# Editing a nanobody against a PIN domain-containing protein

Target, a PIN domain-containing protein from Streptosporangiaceae: MTLPPLILDTGILTELGRGDLNLMEMIARWDEQGQPMVISAVAIAAASRDYGSKDSADLLLGITTMDQITVAGLREAEHGVVLASALNQTGLDWGDAHVAALADTSVCPILTLDGSQWTQAARAFDEPLHIIEIADPPDH

Starting nanobody, numbered sequentially along its chain: QVQLVESGGGLVQAGGSLRLSCAASGFTSKILMEAWYRQAPGKEREWVAAIVVSDGFTKYADSVKGRFTISRDNAKNTVYLQMNSLKPEDTAVYYCYVLSRGIYWGQGTQVTVSA

In silico complex, binder last:
């Protein structure tokens, strides 16, 4: 059973890498219940680079092994050109620029902890990007 | 306790219309996305339509595009599926789906389209 995938932004990955248990529980429940999710390899790099922790990187790599999670990379030369265009159009950092490129191409919503980061970028494309904000991480 | 109550199914002649409803109650976490699925006898359950609650964006399976419309009444926490130009191939049990902190399914409502 499949739905359109949710694309996780860099902010989501950063908090997962920090070990936010409530967010991890939510992602794990969605995975168990068959919700497809997409993670940008560029966003993994961005989230992993900021903290440089082996524990954070190991945690993110572990999350990418979940059954409903697909990692999207730069497998073709065209993917690099699309990423460059998204960087220029949105002004986002590399991780979220790739998230934007994936969402624009697939017409799938972006999951974020902070919708305000997407206000300008969502309008940078011919079709607006669709943002799903989790208002607060679970268990403030 | 979370409840999803589907209604509006029934028997209709080909070319007719039906409107399905799914009323959601008991959610303590924000509803993020709602969808309709269907399952015909002997077939796998398939996605039909989805709506993103925050901005009203809708997406449809190719087989129903132009004939079905998903919509939501935010005040009532109710999602609808308007089904027009119904075909016998649309005969199925239709299921409401809600994405929140977890995933929730309705009980299903039967739609039967006679030739």

All structures and binding outcomes here were computed, and none was tested experimentally.

## Trial 1: Asp55Val/Tyr97Arg

When Asp55Val/Tyr97Arg was introduced into the starting nanobody, predicted binding declined. The binder's Asp55, in CDR2, had hydrogen-bonded to target His130, while Tyr97, in CDR3, had rested against target Leu3 and hydrogen-bonded to Gln35. A valine side chain cannot form a hydrogen bond, which may have contributed, but the variant could not be placed reliably on the target. The starting nanobody remained the working design.

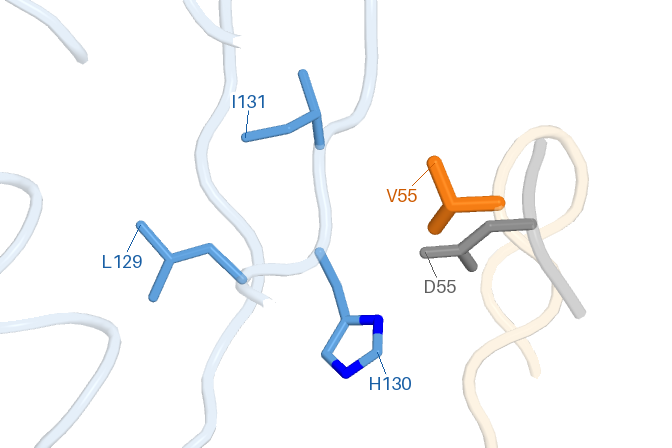
Asp55Val overlaid on the earlier pose near target Leu129, His130 and Ile131, with the old side chain gray, the new one orange and target residues blue. Only one of the repeated predictions is pictured each time, with dashes for its possible hydrogen bonds; the text goes by what most predictions agree on, which may be fewer bonds.

## Trial 2: Leu32Tyr/Arg101Trp/Ile103His

Adding Leu32Tyr/Arg101Trp/Ile103His was expected to weaken binding. In CDR1, Tyr32 kept target Ile132 and reached Ile134 and the Ala135 backbone, but left Trp30. In CDR3, Trp101 exchanged a salt bridge with target Glu25 for broad packing, and His103 lost the backbone hydrogen bond to target Gln33. The bond from binder Tyr97 to target Gln35 also disappeared. Together, these losses may have outweighed the new packing.

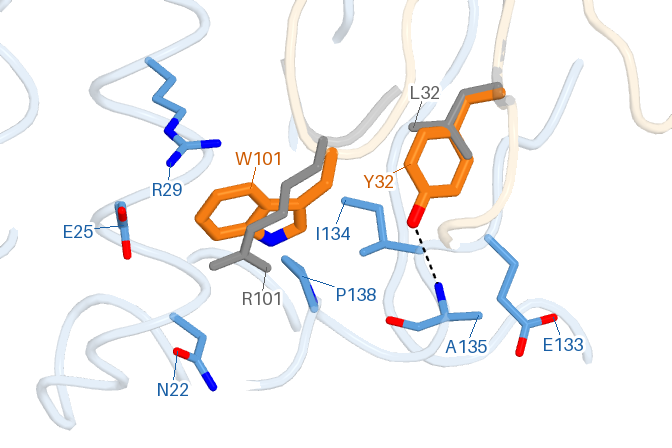
Arg101Trp and Leu32Tyr, with target residues including Glu25, Arg29, Ile134 and Ala135.

## Trial 3: Phe57Tyr/Lys59Leu/Ile103Pro

For the Phe57Tyr/Lys59Leu/Ile103Pro variant, computed affinity fell. Tyr57 touched target Val107 and His130 as phenylalanine had. Leu59 stayed against target Pro4 but could not reproduce lysine's hydrogen bonds to the backbone of Ser106 and Val107. Pro103, which has no backbone amide hydrogen, lost the bond to target Gln33 and the packing against Trp30 and Gln35. Binder Tyr37 also lost its bond to target Leu3, making weaker polar anchoring a plausible cause.

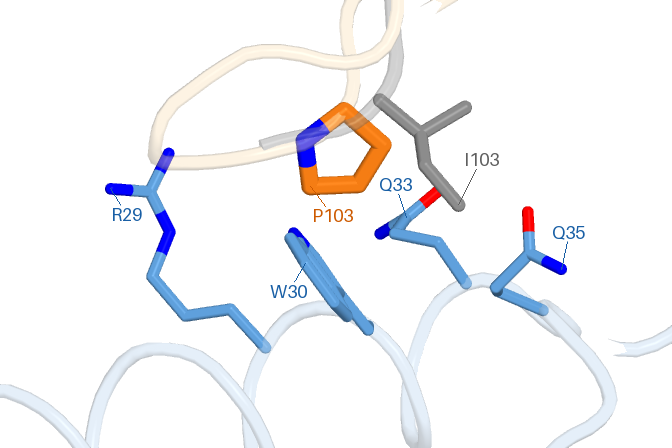
Ile103Pro beside target Arg29, Trp30, Gln33 and Gln35.

## Trial 4: Phe57Trp/Arg101Trp

The Phe57Trp/Arg101Trp variant's predicted affinity rose above that of the working design. Trp57 retained target Val107 and His130, reached Pro109 and added a hydrogen bond to His130, something an indole can offer and a phenyl ring cannot. Arg101 had paired with target Glu25 but also sat near the positively charged Arg29. Trp101 instead lay against target Asn22, Leu23, Met26 and Pro137, preserving the backbone bond to Trp30.

Broader packing and relief of charge repulsion could both have helped, though neither edit was tested alone. The pair was carried forward into the working design.

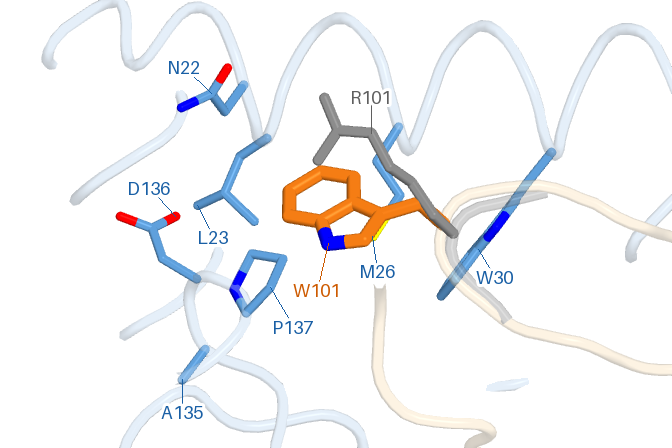
Arg101Trp, with target residues including Asn22, Leu23, Met26, Trp30 and Pro137.

## Trial 5: Trp57Leu/Tyr97Leu

With Trp57Leu/Tyr97Leu, binding was predicted to be severely compromised. The binder's Trp57 and Tyr97 had each combined ring packing with a hydrogen bond, to target His130 and Gln35 respectively. Leucine is smaller and has no polar group, so both roles may have suffered, although no dependable pose emerged to confirm this.

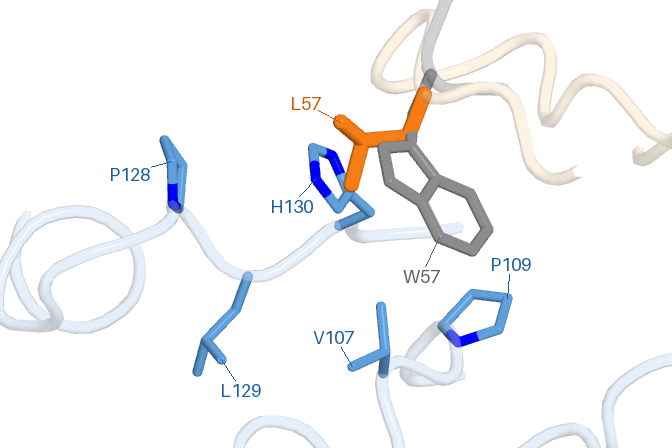
Trp57Leu overlaid on the earlier pose, near target Val107, Pro109 and His130.

## Trial 6: Thr28Phe/Ile103Thr

When Thr28Phe/Ile103Thr was introduced, modelled binding declined sharply. Binder position 28 made no lasting contact before or after. Thr103 kept its packing and backbone bond with target Gln33 but no longer touched Trp30. The smaller, more polar side chain probably covered that aromatic surface poorly, though Phe28 could also have disturbed CDR1 indirectly.

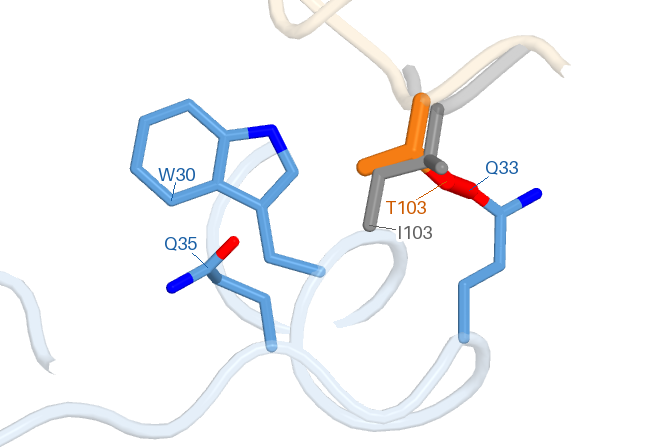
Ile103Thr beside target Trp30, Gln33 and Gln35.

## Trial 7: Ser54Thr/Ser100Tyr

Adding Ser54Thr/Ser100Tyr was expected to make binding weaker. Thr54 still bonded to the backbone of target Ile131, and the Tyr100 backbone still bonded to target Trp30. Elsewhere, binder Ser29 gained bonds to target Asp136 and Pro137, and binder Leu99 reached Leu6. However, binder Met33 and Trp47 left target Leu3, and binder Lys59 left Pro4. The added bulk may have redistributed contacts unfavorably.

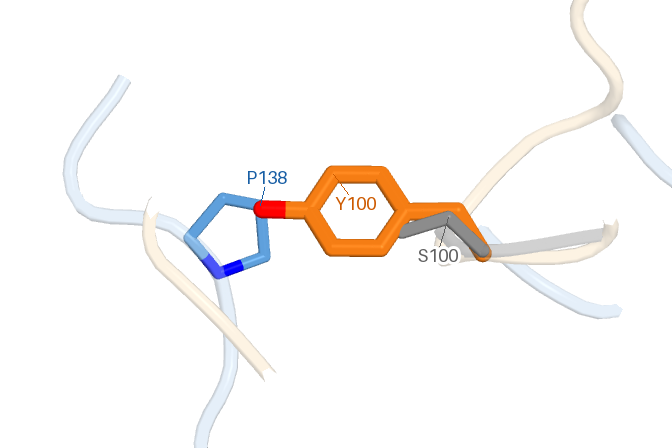
Ser100Tyr with target Pro138.

## Trial 8: Met33Phe/Trp101Gln/Ile103Gln

For the Met33Phe/Trp101Gln/Ile103Gln variant, predicted affinity dropped steeply. Binder Met33 had touched target Leu3, while the two CDR3 residues had covered a surface including target Met26 and Trp30. Polar, flexible glutamines would plausibly suit that surface less well. The variant's placement was too uncertain to show what each edit did.

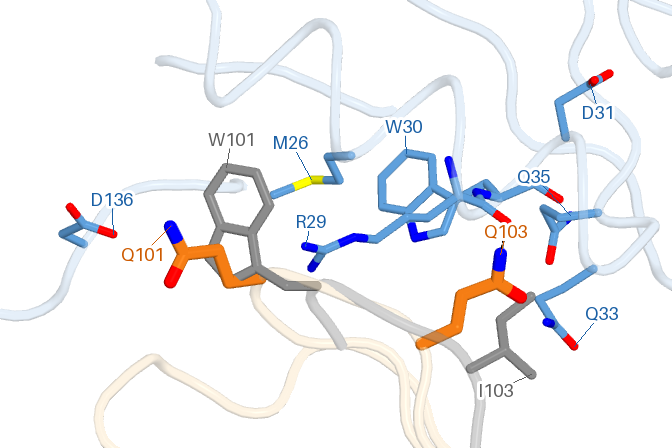
Trp101Gln and Ile103Gln, with target residues including Met26, Trp30 and Gln33.

## Trial 9: Ala35Lys/Ile103Thr

The Ala35Lys/Ile103Thr variant's computed affinity sank far below that of the working design. Binder Ala35 had only grazed target Leu3, and a long, charged lysine may have been hard to accommodate there. Thr103 may again have lost target Trp30. Both ideas remained inferences, since the model found no convincing arrangement.

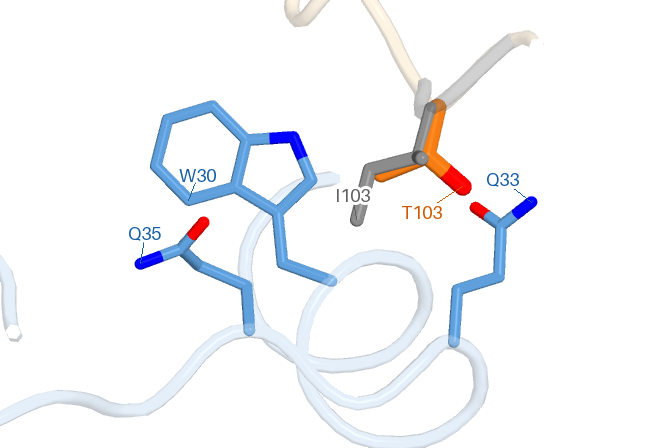
Ile103Thr overlaid on the earlier pose, beside target Trp30, Gln33 and Gln35.

## Trial 10: Lys30His/Leu99Ile/Ile103Arg

Making Lys30His/Leu99Ile/Ile103Arg was predicted to impair binding greatly. Binder Lys30 had no regular partner, but Leu99 and Ile103 had both leaned on target Trp30. Moving a branch point at one position and adding charge at the other may have spoiled that fit, although the new contacts could not be established.

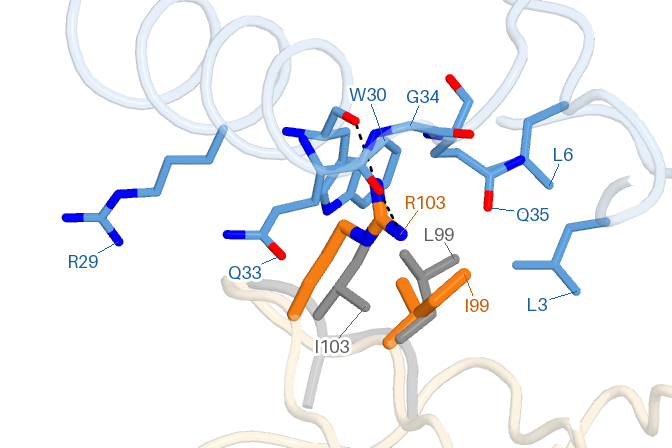
Ile103Arg and Leu99Ile, with target residues including Leu6, Arg29, Trp30 and Gln33.

## Trial 11: Leu32Phe/Lys59Gly

When Leu32Phe/Lys59Gly was introduced, predicted binding declined. Phe32 met the same target residues as leucine: Trp30, Ile132 and Ile134. Gly59, lacking a side chain, gave up target Pro4 and the hydrogen bond to Val107. Binder Trp47 and Trp57 also lost target Thr2 and Pro109 respectively. Despite new CDR3 contacts with target Ala135 and Gln35, the losses around CDR2 seemed to dominate.

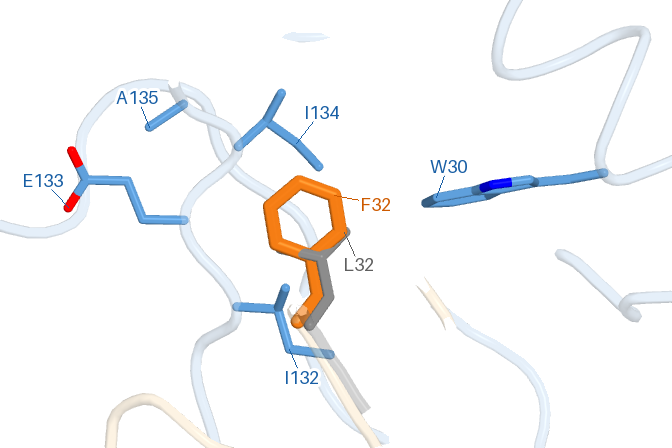
Leu32Phe, with target residues including Trp30, Ile132 and Ile134.

## Trial 12: Tyr97Arg/Ile103Leu

Adding Tyr97Arg/Ile103Leu was expected to loosen binding. Leu103 preserved isoleucine's contacts and added target Gln35. Arg97 hydrogen-bonded to target Gln35 and the Gln33 backbone but lost tyrosine's packing against Leu3. This suggested that extra polar contact did not make up for the missing ring, though the changed shape at 103 could also have mattered.

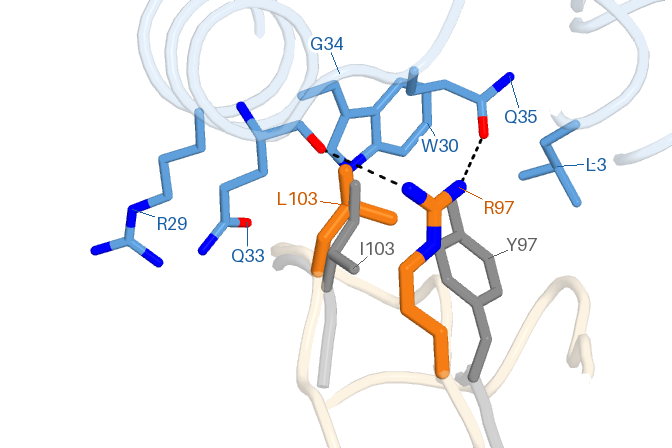
Ile103Leu and Tyr97Arg, with target residues including Leu3, Trp30, Gln33 and Gln35.

## Trial 13: Lys30Glu/Leu32Val

For the Lys30Glu/Leu32Val variant, modelled affinity fell a long way. Binder Leu32 had spanned target Trp30, Ile132 and Ile134, and valine may have been too short to do so. The charge reversal at binder position 30 could have acted at a distance. Without a trustworthy pose, neither explanation could be checked.

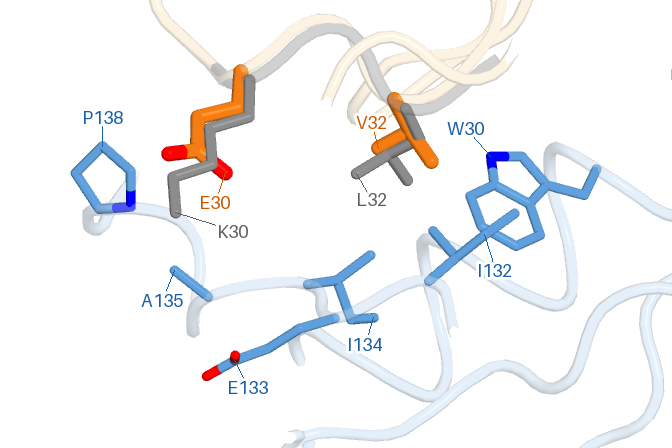
Leu32Val and Lys30Glu, with target residues including Trp30, Ile132 and Ile134.

## Trial 14: Leu99Tyr/Ser100Arg

The Leu99Tyr/Ser100Arg variant's predicted affinity sank far below that of the working design. Both original residues had engaged target Trp30, Leu99 through packing and Ser100 through its backbone. Larger side chains may have crowded this part of CDR3, but the modelled complex was too uncertain to tell.

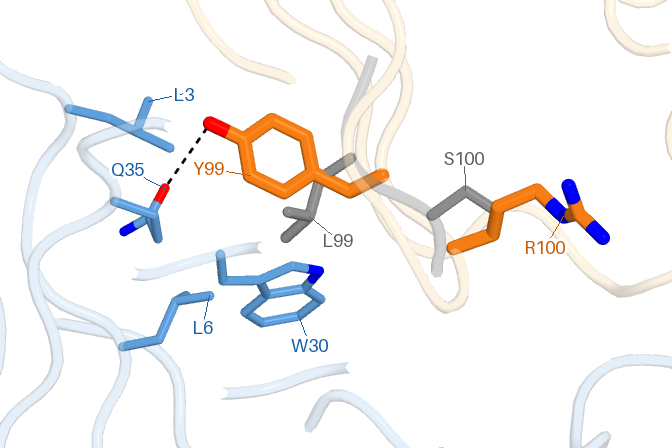
Leu99Tyr and Ser100Arg with target Leu3, Leu6, Trp30 and Gln35.

## Trial 15: Ser29Lys/Tyr97Phe/Trp101Tyr

With Ser29Lys/Tyr97Phe/Trp101Tyr, binding was expected to be badly compromised. Binder Ser29 had made no consistent contact. Phe97 lacked the hydroxyl that presumably bonded to target Gln35, and Tyr101 offered a smaller ring to the patch around target Met26 and Pro137. Even these conservative aromatic swaps may have been costly, although no reliable pose was available.

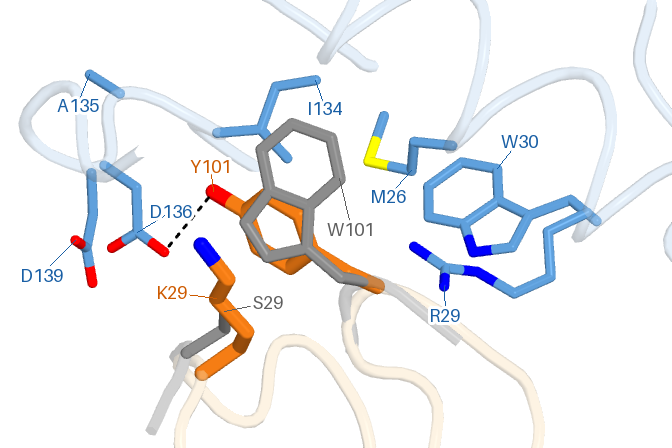
Trp101Tyr and Ser29Lys, with target residues including Met26, Arg29, Trp30 and Asp136.

## Trial 16: Leu32Phe/Ala50Asp/Ser100Gly

When Leu32Phe/Ala50Asp/Ser100Gly was introduced, predicted binding improved. Binder Ala50 had scarcely reached target Leu3, whereas Asp50 packed against and hydrogen-bonded to His130, whose imidazole suits a carboxylate partner. Phe32 kept target Trp30 and Ile134, left Ile132 and gained Met26 and Ala135. Gly100 preserved the backbone bond to target Trp30.

The whole pose shifted. Binder Met33 moved from target Leu3 to Ile132, binder Tyr37 gained Pro4, binder Lys59 met His130, and binder Trp47 released Thr2 and Leu3. Glycine's flexibility may have eased this movement. Since Leu32Phe had also appeared in a losing variant, the gain could be credited only to the combination, which was carried forward.

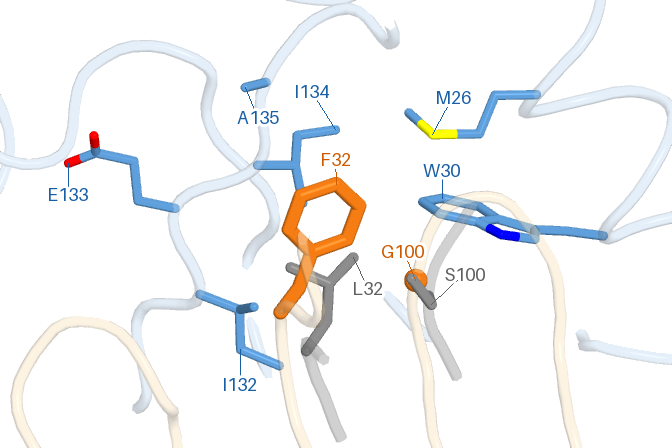
Leu32Phe and Ser100Gly, with target residues including Met26, Trp30, Ile134 and Ala135.

## The resulting design

The best design overall carried Leu32Phe/Ala50Asp/Phe57Trp/Ser100Gly/Arg101Trp. It was predicted to bind far better than the starting nanobody, with moderate confidence in the modelled interface.

Final sequence: QVQLVESGGGLVQAGGSLRLSCAASGFTSKIFMEAWYRQAPGKEREWVADIVVSDGWTKYADSVKGRFTISRDNAKNTVYLQMNSLKPEDTAVYYCYVLGWGIYWGQGTQVTVSA

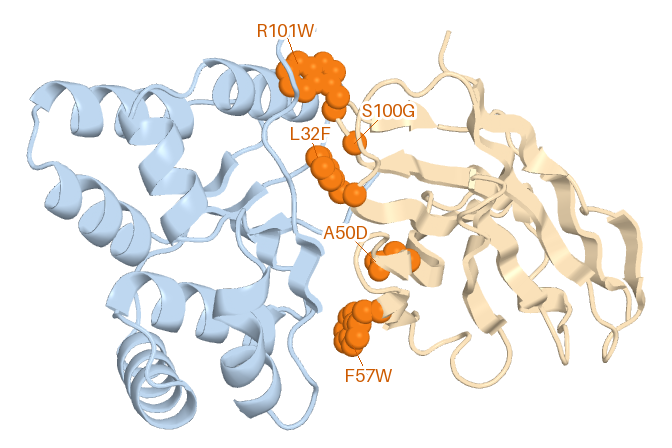
The final complex, with the target pale blue, the binder pale orange and side chains that differ from the start shown as orange spheres.

## What this target wants from a binder

The predictions favored hydrophobic cover around target Met26 and Trp30, supplied by the binder's aromatic Phe32 and Trp101 and aliphatic Leu99 and Ile103. Backbone hydrogen bonds from binder positions 100 and 103 held the same helix, and glycine sufficed at 100. Around target His130, they favored a hydrogen-bond acceptor at binder position 50, a large ring at 57 and lysine at 59. Binder Tyr97 provided a polar link to target Gln35, while framework Tyr37, Arg45 and Trp105 covered the target's N-terminal residues.

The predictions disfavored variants that shortened binder residues 32 or 59, shrank either new tryptophan, or replaced Tyr97, Leu99 or Ile103, even conservatively. Because edits always came in groups, these preferences remained tentative for any single position. Overall, the models favored extending aromatic packing and giving target His130 a polar partner while preserving the close fit around target Trp30.